# Mutating a helical minibinder against MraZ

The binder covered a broad, largely nonpolar surface of the transcriptional regulator MraZ from Eubacteriales. This surface ran from the N-terminal region, across strands and loops bearing a charged patch, to the C-terminal helices.

Target sequence: MISFVKRPKKKIAFSASIQYNLNKSGERWREVEQSGLPLLPGQAVMLIGEYQHNIDPKGRVIVPAKFREDLGERFYITKGLDGCLFVLSGVEWERLQEKIRQMPISKARGLQRFFFSGAAEVEPDKQGRVLIPQQLRDYAQIQKDVAVIGASSRAEIWDAARWAEFNSGLTEESIAEAMDILEL

Starting binder, 70 residues in two helices: DFEEFLRLYEMYQRLQELKEEIEDKLLESGGENAPDYRRARRIITVLANYVFRRMQRYIERFAEEEEEDQ

The predicted pose of the binder on its target:
């Protein structure tokens, strides 16, 4: 029997293939999590992929179904680095809070204002859309076209033009050279 | 082939781990070394995206080969 994966969109087949091979390579990973044993470093759920969407007139953006599997039914959107928005599962939201709590008070207060004061807890509607508050849209300078990308432990929402500009900062030659040095 | 895909995937995973390490340092620095950490984070992000595009090409080829075998 040939896989039905060939009928879905190639991006869907790609994501499923990646997750399947990760699970196969880390069969211990799923068993350990269900057994209550600690997970090994580097075996966290990994969000990967890039999706192009639009923000609608009410400020809603689709979060891909694949990302929602890992983010959960409720997750958080907050200011991110470089003018994007971070999209964090409950687990990742708690990790961010813990990192900031461990910092000296003088540094922690600024980071708390940056990440927490404007954050939104969201729950996608039946179509997978979440409302991005105006303050967060203003921070990220979102016009109409958005890129929703996986960044391993989190997703990120970018204005599409700003994402393209961010990625254009290195030439293909400089990227290839860096990859050779890293043995990639 | 699938072995090369797995190698690219491991590179992608490592790049994302390095990105998180640099982000932690960026947050802890309070801006003192922020330009250097910010530049490093951007380079790693772009490299990870480049690796992802290479992985995507392999996935597309695997899907096409599967269809041909039918």
């Amino acid at each position: 029997m040939i896989s039905f994966v060939k009928r879905p969109k190639k991006k869907i087949a790609f994501s499923a293939s990646i997750q399947y091979n990760l699970n196969k390579s880390g069969e211990r990973w799923r068993e350990v999590e269900q057994s209550g044993l600690p997970l090994l470093p580097g075996q966290a759920v990994m969000l990967i992929g890039e999706y192009q969407h639009n923000i609608d007139p009410k400020g809603r953006v689709i979060v891909p179904a694949k990302f929602r599997e890992d983010l959960g039914e409720r997750f958080y959107i907050t200011k991110g680095l470089d003018g994007c928005l971070f999209v964090l599962s409950g687990v990742e939201w708690e990790r961010l809070q813990e990192k900031i709590r461990q910092m000296p008070i003088s540094k922690a207060r600024g980071l708390q204002r940056f990440f927490f004061s404007g954050a939104a807890e969201v729950e996608p509607d039946k179509q997978g859309r979440v409302l991005i508050p105006q303050q967060l849209r203003d921070y990220a300078q979102i016009q109409k076209d958005v890129a929703v990308i996986g960044a391993s432990s989190r997703a990120e929402i970018w204005d599409a033009a700003r994402w393209a500009e961010f990625n254009s900062g290195l030439t293909e030659e400089s990227i290839a050279e860096a990859m050779d040095i890293l043995e990639l | 082939d699938f072995e090369e895909f797995l190698r690219l995937y491991e590179m992608y995973q490592r790049l994302q781990e390095l990105k998180e390490e640099i982000e932690d340092k960026l947050l802890e620095s309070g801006g003192e070394n922020a330009p250097d950490y910010r530049r490093a984070r951007r380079i790693i992000t772009v490299l990870a995206n480049y690796v992802f595009r290479r992985m995507q090409r392999y996935i597309e080829r695997f899907a096409e080969e599967e269809e041909e075998d039918q």

All structures and binding outcomes described here were computed rather than measured. Each variant was made from the template, meaning the best design up to that point.

## Variant 1: E28R/Y50F

Binder Glu28 made a backbone hydrogen bond to target Lys107, and Tyr50, in helix 2, lay against target Ile175 and Met179. The pair was predicted to be neutral and was not kept. Arg28 preserved the bond, as expected of a backbone interaction, while Phe50 had no steady contact.

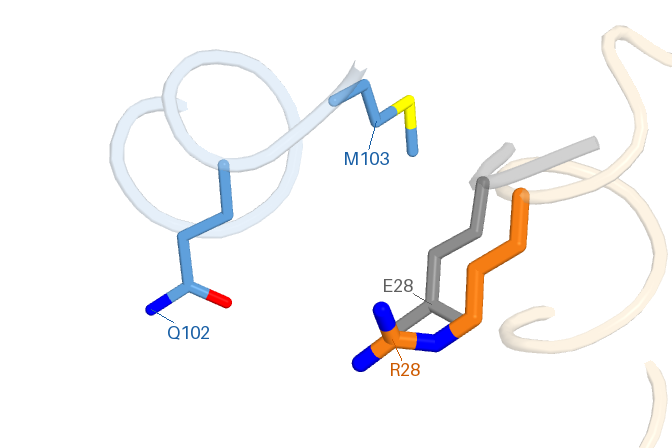
E28R near target Gln102 and Met103, with the old side chain gray, the new one orange and target residues blue. In every panel, a dashed line is a polar contact in that particular model; the discussion ignores those that don't recur across predictions.

## Variant 2: L15G/E23A/V51L

In helix 1, Glu23 touched target Leu81 and formed a salt bridge with Arg154. Binder Leu15 grazed target Leu182 and Leu184, and binder Val51 grazed Met179. Predicted binding was far weaker. The binder could not be placed reliably, so its new contacts were unknown. Losing the salt bridge and loosening the helix with glycine were both plausible causes.

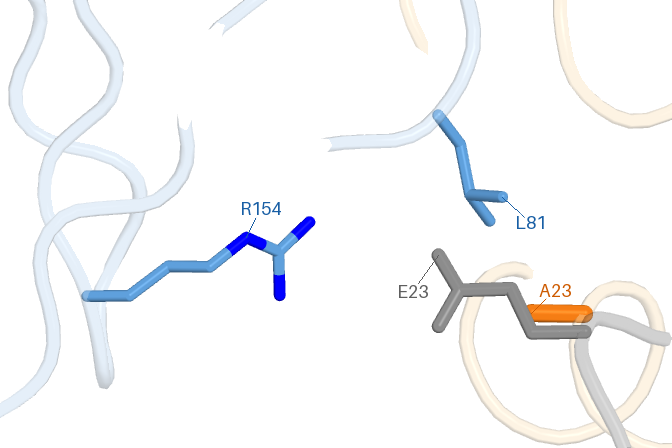
E23A with target Leu81 and Arg154.

## Variant 3: R7S/L15G/E17D/E66N

Binder Arg7 and Leu15 skimmed the target's C-terminus, Glu66 skimmed target Lys6, and Glu17 had no steady partner. The set was computed to be strongly unfavorable. None of the new residues held a contact, and binder Glu20 lost its hydrogen bond to target Ser153. Glycine and aspartate form helices poorly, so helix 1 may have suffered.

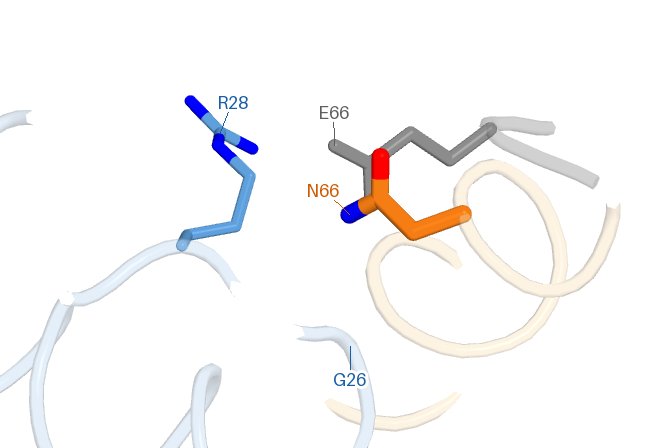
E66N near target Gly26 and Arg28, with the old binder laid onto the new pose.

## Variant 4: F52Y/E66A/E67A

In helix 2, Phe52 rested on target Ile48 and Gly49, Glu66 brushed target Lys6, and Glu67 was free. Predicted binding was essentially unchanged, and the template stayed. Tyr52 kept the same partners, suggesting room for a hydroxyl on this ring.

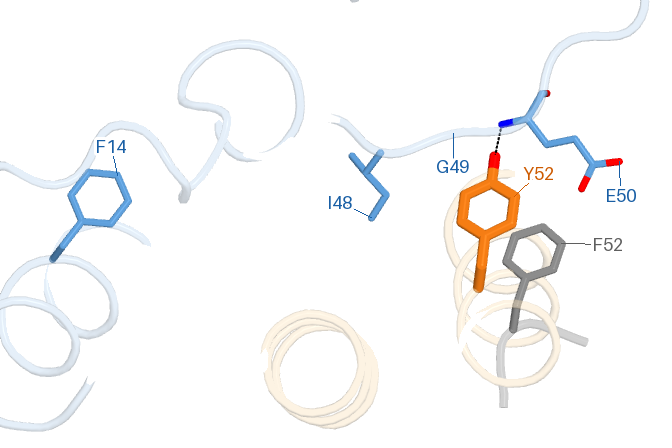
F52Y with target Phe14, Ile48, Gly49 and Glu50.

## Variant 5: D24P/L47F/Y50F/Q70E

Binder Asp24 formed a salt bridge with target Lys99. Binder Leu47 and Tyr50 covered the target helix around Ile175, and Gln70 touched target Lys6. The predicted effect was negative. Pro24 lost the bridge and Phe47 still met Ile175, while Phe50 and Glu70 had no steady partners. Proline may also have distorted helix 1, though its share was not isolated.

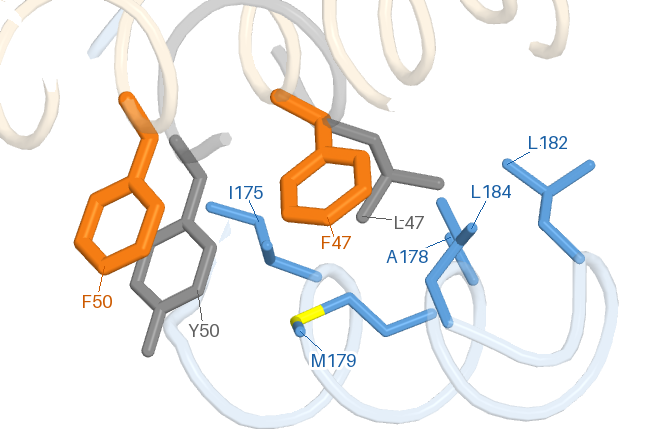
L47F/Y50F with target Ile175, Ala178 and Met179.

## Variant 6: V46Q/Y50F

Binder Val46 sat against target Leu170 and Ile175, one turn from Tyr50 on target Ile175 and Met179. This pair was predicted to be beneficial and became the template. Gln46 hydrogen-bonded to the target backbone at Phe166 and Ser168 and touched Asn167 and Leu170, while Phe50 held no steady contact. Because Y50F had also appeared in neutral variant 1, the likelier source of the gain was the glutamine amide, which makes bonds that valine's side chain cannot.

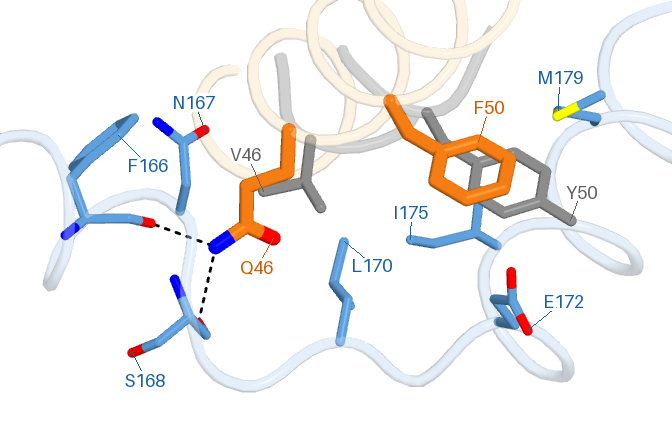
V46Q/Y50F with target Phe166, Asn167, Ser168, Leu170 and Ile175.

## Variant 7: Y9F/K19R/L26V/D36R

Binder Tyr9 touched target Met46, and Lys19 paired with target Glu156 close to Arg154. Binder Leu26 grazed target Leu81, while Asp36 had no partner. Predicted binding was stronger, and all four mutations were carried forward. Phe9 met target Phe14, Arg19 bonded to the backbone of target Ala151, and Arg36 reached target Ile181; Val26 was free. Both added packing and the hydrogen bond could have helped.

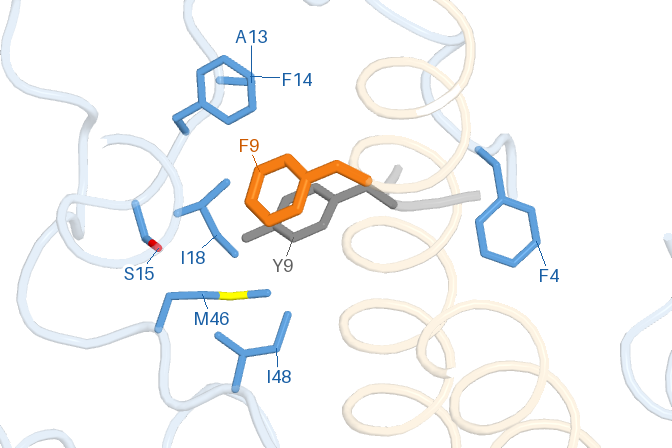
Y9F with target Phe14, Ile18, Met46 and Ile48.

## Variant 8: Q13R/R19D

In helix 1, Gln13 lay on target Met46 and Arg19 bonded to target Ala151. The mutations were predicted to be strongly deleterious. Arg13 bonded to the backbone of target Pro38, Asp19 scarcely reached target Arg154, and binder Glu20 lost target Ser153. Despite its complementary charge, aspartate may have been too short, or repelled by target Glu156.

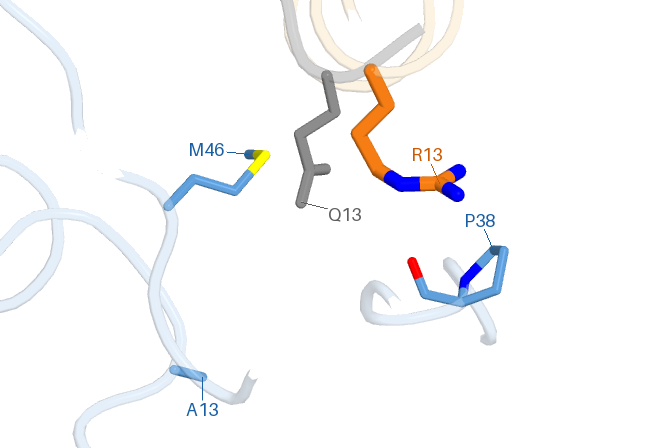
Q13R with target Ala13, Pro38 and Met46.

## Variant 9: Y37F/E66K

At opposite ends of helix 2, Tyr37 touched target Ile181 and Glu66 touched target Lys24. The computed effect was neutral, leaving the template unchanged. Phe37 kept its contact, suggesting that the hydroxyl was dispensable, and Lys66 only brushed target Ser17.

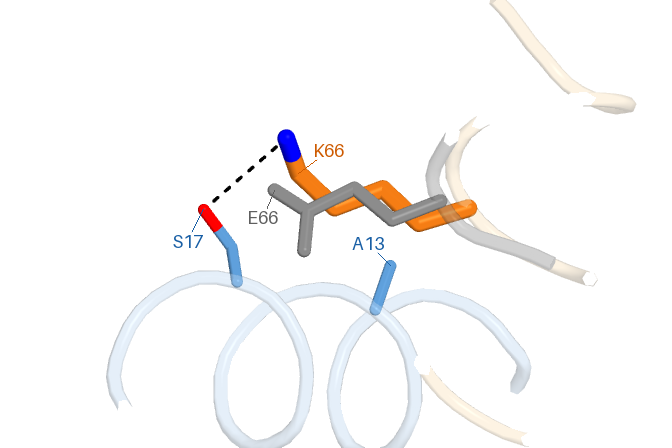
E66K near target Ala13 and Ser17, with the old binder laid onto the new pose.

## Variant 10: R7F/F9L/F50Y/F62I

In the template, Phe9 contacted target Phe14 and Phe50 had settled on target Leu170, while Arg7 and Phe62 were unengaged. Predicted binding stayed about level, so the set was not kept. Leu9 found target Leu37, Tyr50 grazed Leu170, and the other two remained free. One nonpolar contact apparently substituted for another at position 9.

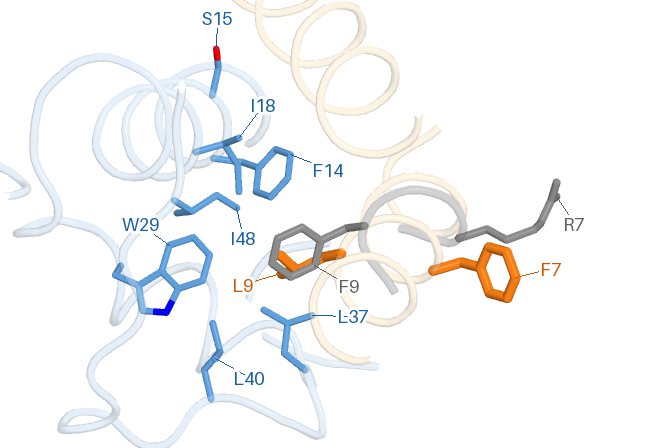
R7F/F9L with target Phe14, Trp29, Leu37 and Leu40.

## Variant 11: R7Q/S29L/L47M

Binder Arg7 was free, Ser29 in the loop skimmed target Lys107, and Leu47 lightly touched target Leu170 and Ile175. The combination was predicted to be neutral and was dropped. Gln7 and Leu29 added no contacts. Met47 fitted more closely against both partners, but binder Phe50 lost Leu170, perhaps cancelling the gain.

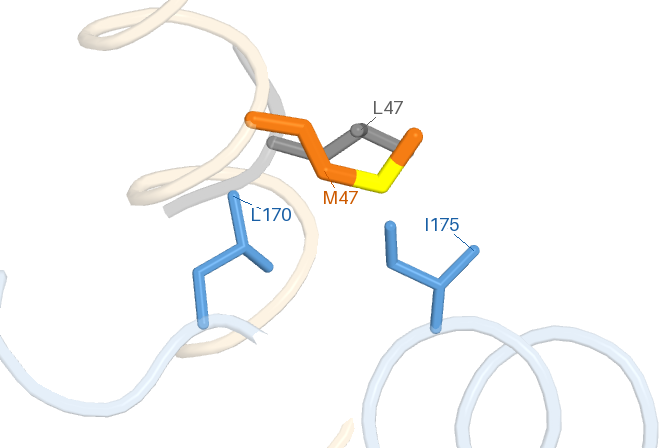
L47M with target Leu170 and Ile175.

## Variant 12: F9Y/L18H/R19T/E66K

Binder Phe9, Leu18 and Glu66 touched target Phe14, Leu182 and Lys24 respectively, and Arg19 bonded to target Ala151. The predicted effect was strongly negative. Tyr9 and His18 kept their partners and added others, but Thr19 and Lys66 had none, and binder Arg36 and Tyr37 left target Ile181. Shortening residue 19 or placing polar histidine among leucines could have contributed.

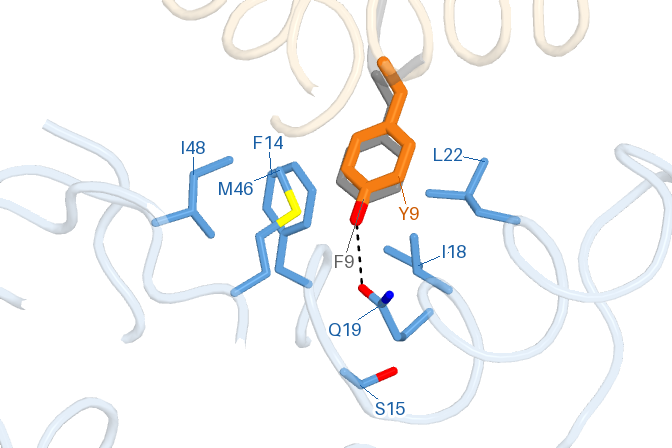
F9Y with target Phe14, Leu22 and Met46.

## Variant 13: E23K/L47A

Binder Glu23 formed its salt bridge with target Arg154, and Leu47 grazed target Leu170 and Ile175. This pair was computed to be highly unfavorable. Lys23 touched target Leu81 and Phe86 but put a positive charge beside Arg154, and Ala47 made no steady contact. Nearby hydrogen bonds were lost as the pose shifted. Charge repulsion was a plausible cause, although the smaller residue 47 may also have mattered.

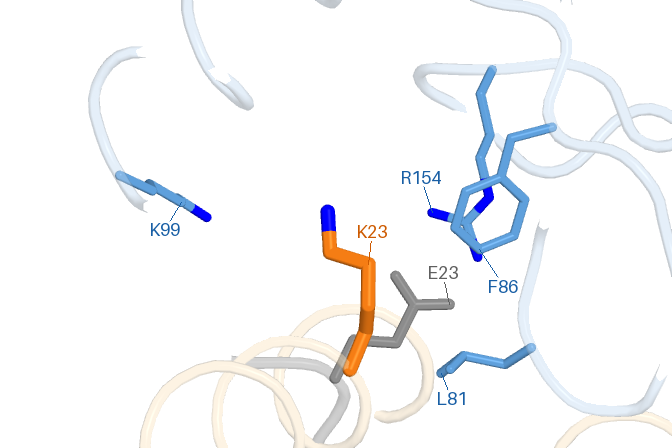
E23K with target Leu81, Phe86, Lys99 and Arg154.

## Variant 14: L6V/F9V/E10S

Of these helix 1 residues, only Phe9 had a steady partner, target Phe14. Predicted binding was weaker. None of the replacements engaged the target. Valine may have been too short at position 9, and all three new residues favor helices less than those they replaced.

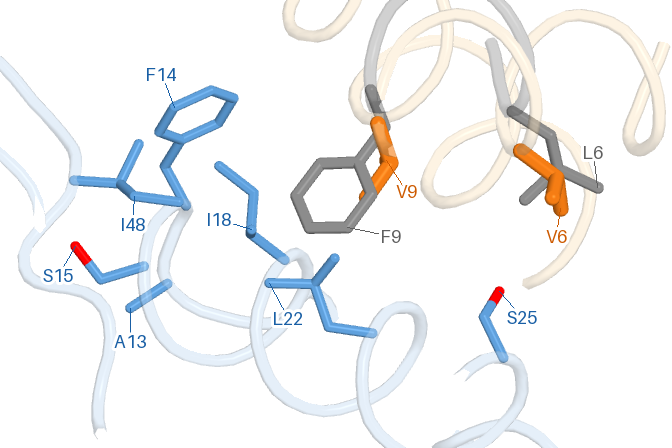
L6V/F9V with target Phe14, Ile18, Leu22 and Ile48.

## Variant 15: A40K/R41Y/R53N

In helix 2, Ala40 touched target Ile181 and Leu182. Binder Arg41 lay on target Leu81 and paired with Asp82, close to the like charge of Arg154, while binder Arg53 paired with target Glu50. The set was computed to be favorable and became the template. Tyr41 rested on Leu81 and Asp82 and hydrogen-bonded to Arg154, Lys40 kept Leu182, and Asn53 was free. Relief of repulsion may have outweighed the lost salt bridges, but no mutation was tested alone.

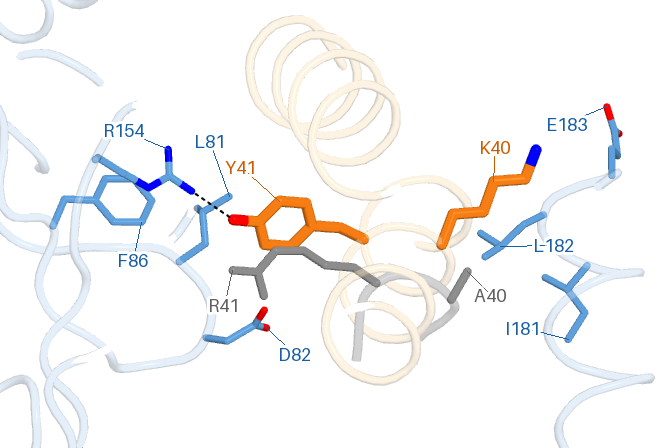
A40K/R41Y with target Leu81, Asp82, Arg154, Ile181 and Leu182.

## The design carrying Y9F/K19R/L26V/D36R/A40K/R41Y/V46Q/Y50F/R53N

Variant 15, which inherited the mutations of variants 6 and 7, was the best overall. Its predicted binding was far stronger than that of the starting binder, and its interface was modelled with confidence.

Final sequence: DFEEFLRLFEMYQRLQELREEIEDKVLESGGENAPRYRRKYRIITQLANFVFNRMQRYIERFAEEEEEDQ

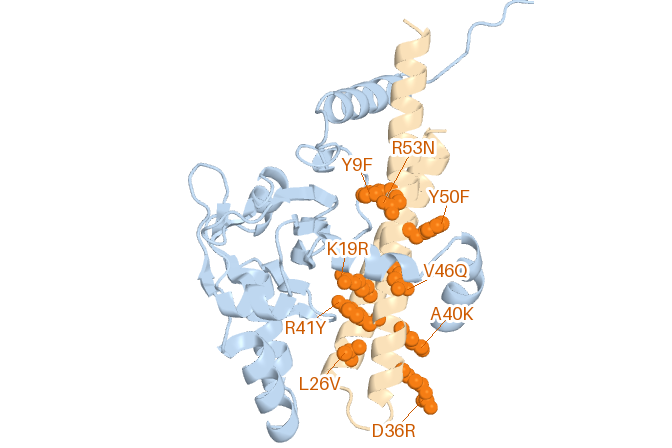
The final complex, with the target pale blue, the binder pale orange and mutated side chains as orange spheres.

## What MraZ wants from a binder

At the charged patch, the predictions favored binder Glu23 opposite target Arg154, a long basic residue 19 near target Glu156, and uncharged Tyr41 beside Arg154. Binder Glu20 and Asp24 extended this network to target Ser153 and Lys99. On helix 2, they favored a glutamine at position 46 that could bond to the target backbone at Phe166.

Nonpolar contacts carried much of the remaining interface: binder Tyr12 and Phe52 around target Ile48, Leu27 on target Leu111 and Phe115, and Ile43 and Ile44 on target Leu182. Binder position 9 accepted phenylalanine or leucine, position 47 leucine or methionine, and positions 37, 50 and 52 phenylalanine or tyrosine.

Because mutations always came in groups, these preferences remain inferences. The predictions favored avoiding glycine or proline within helix 1, short side chains at binder positions 9 and 19, and any loss or reversal of the negative charge at position 23.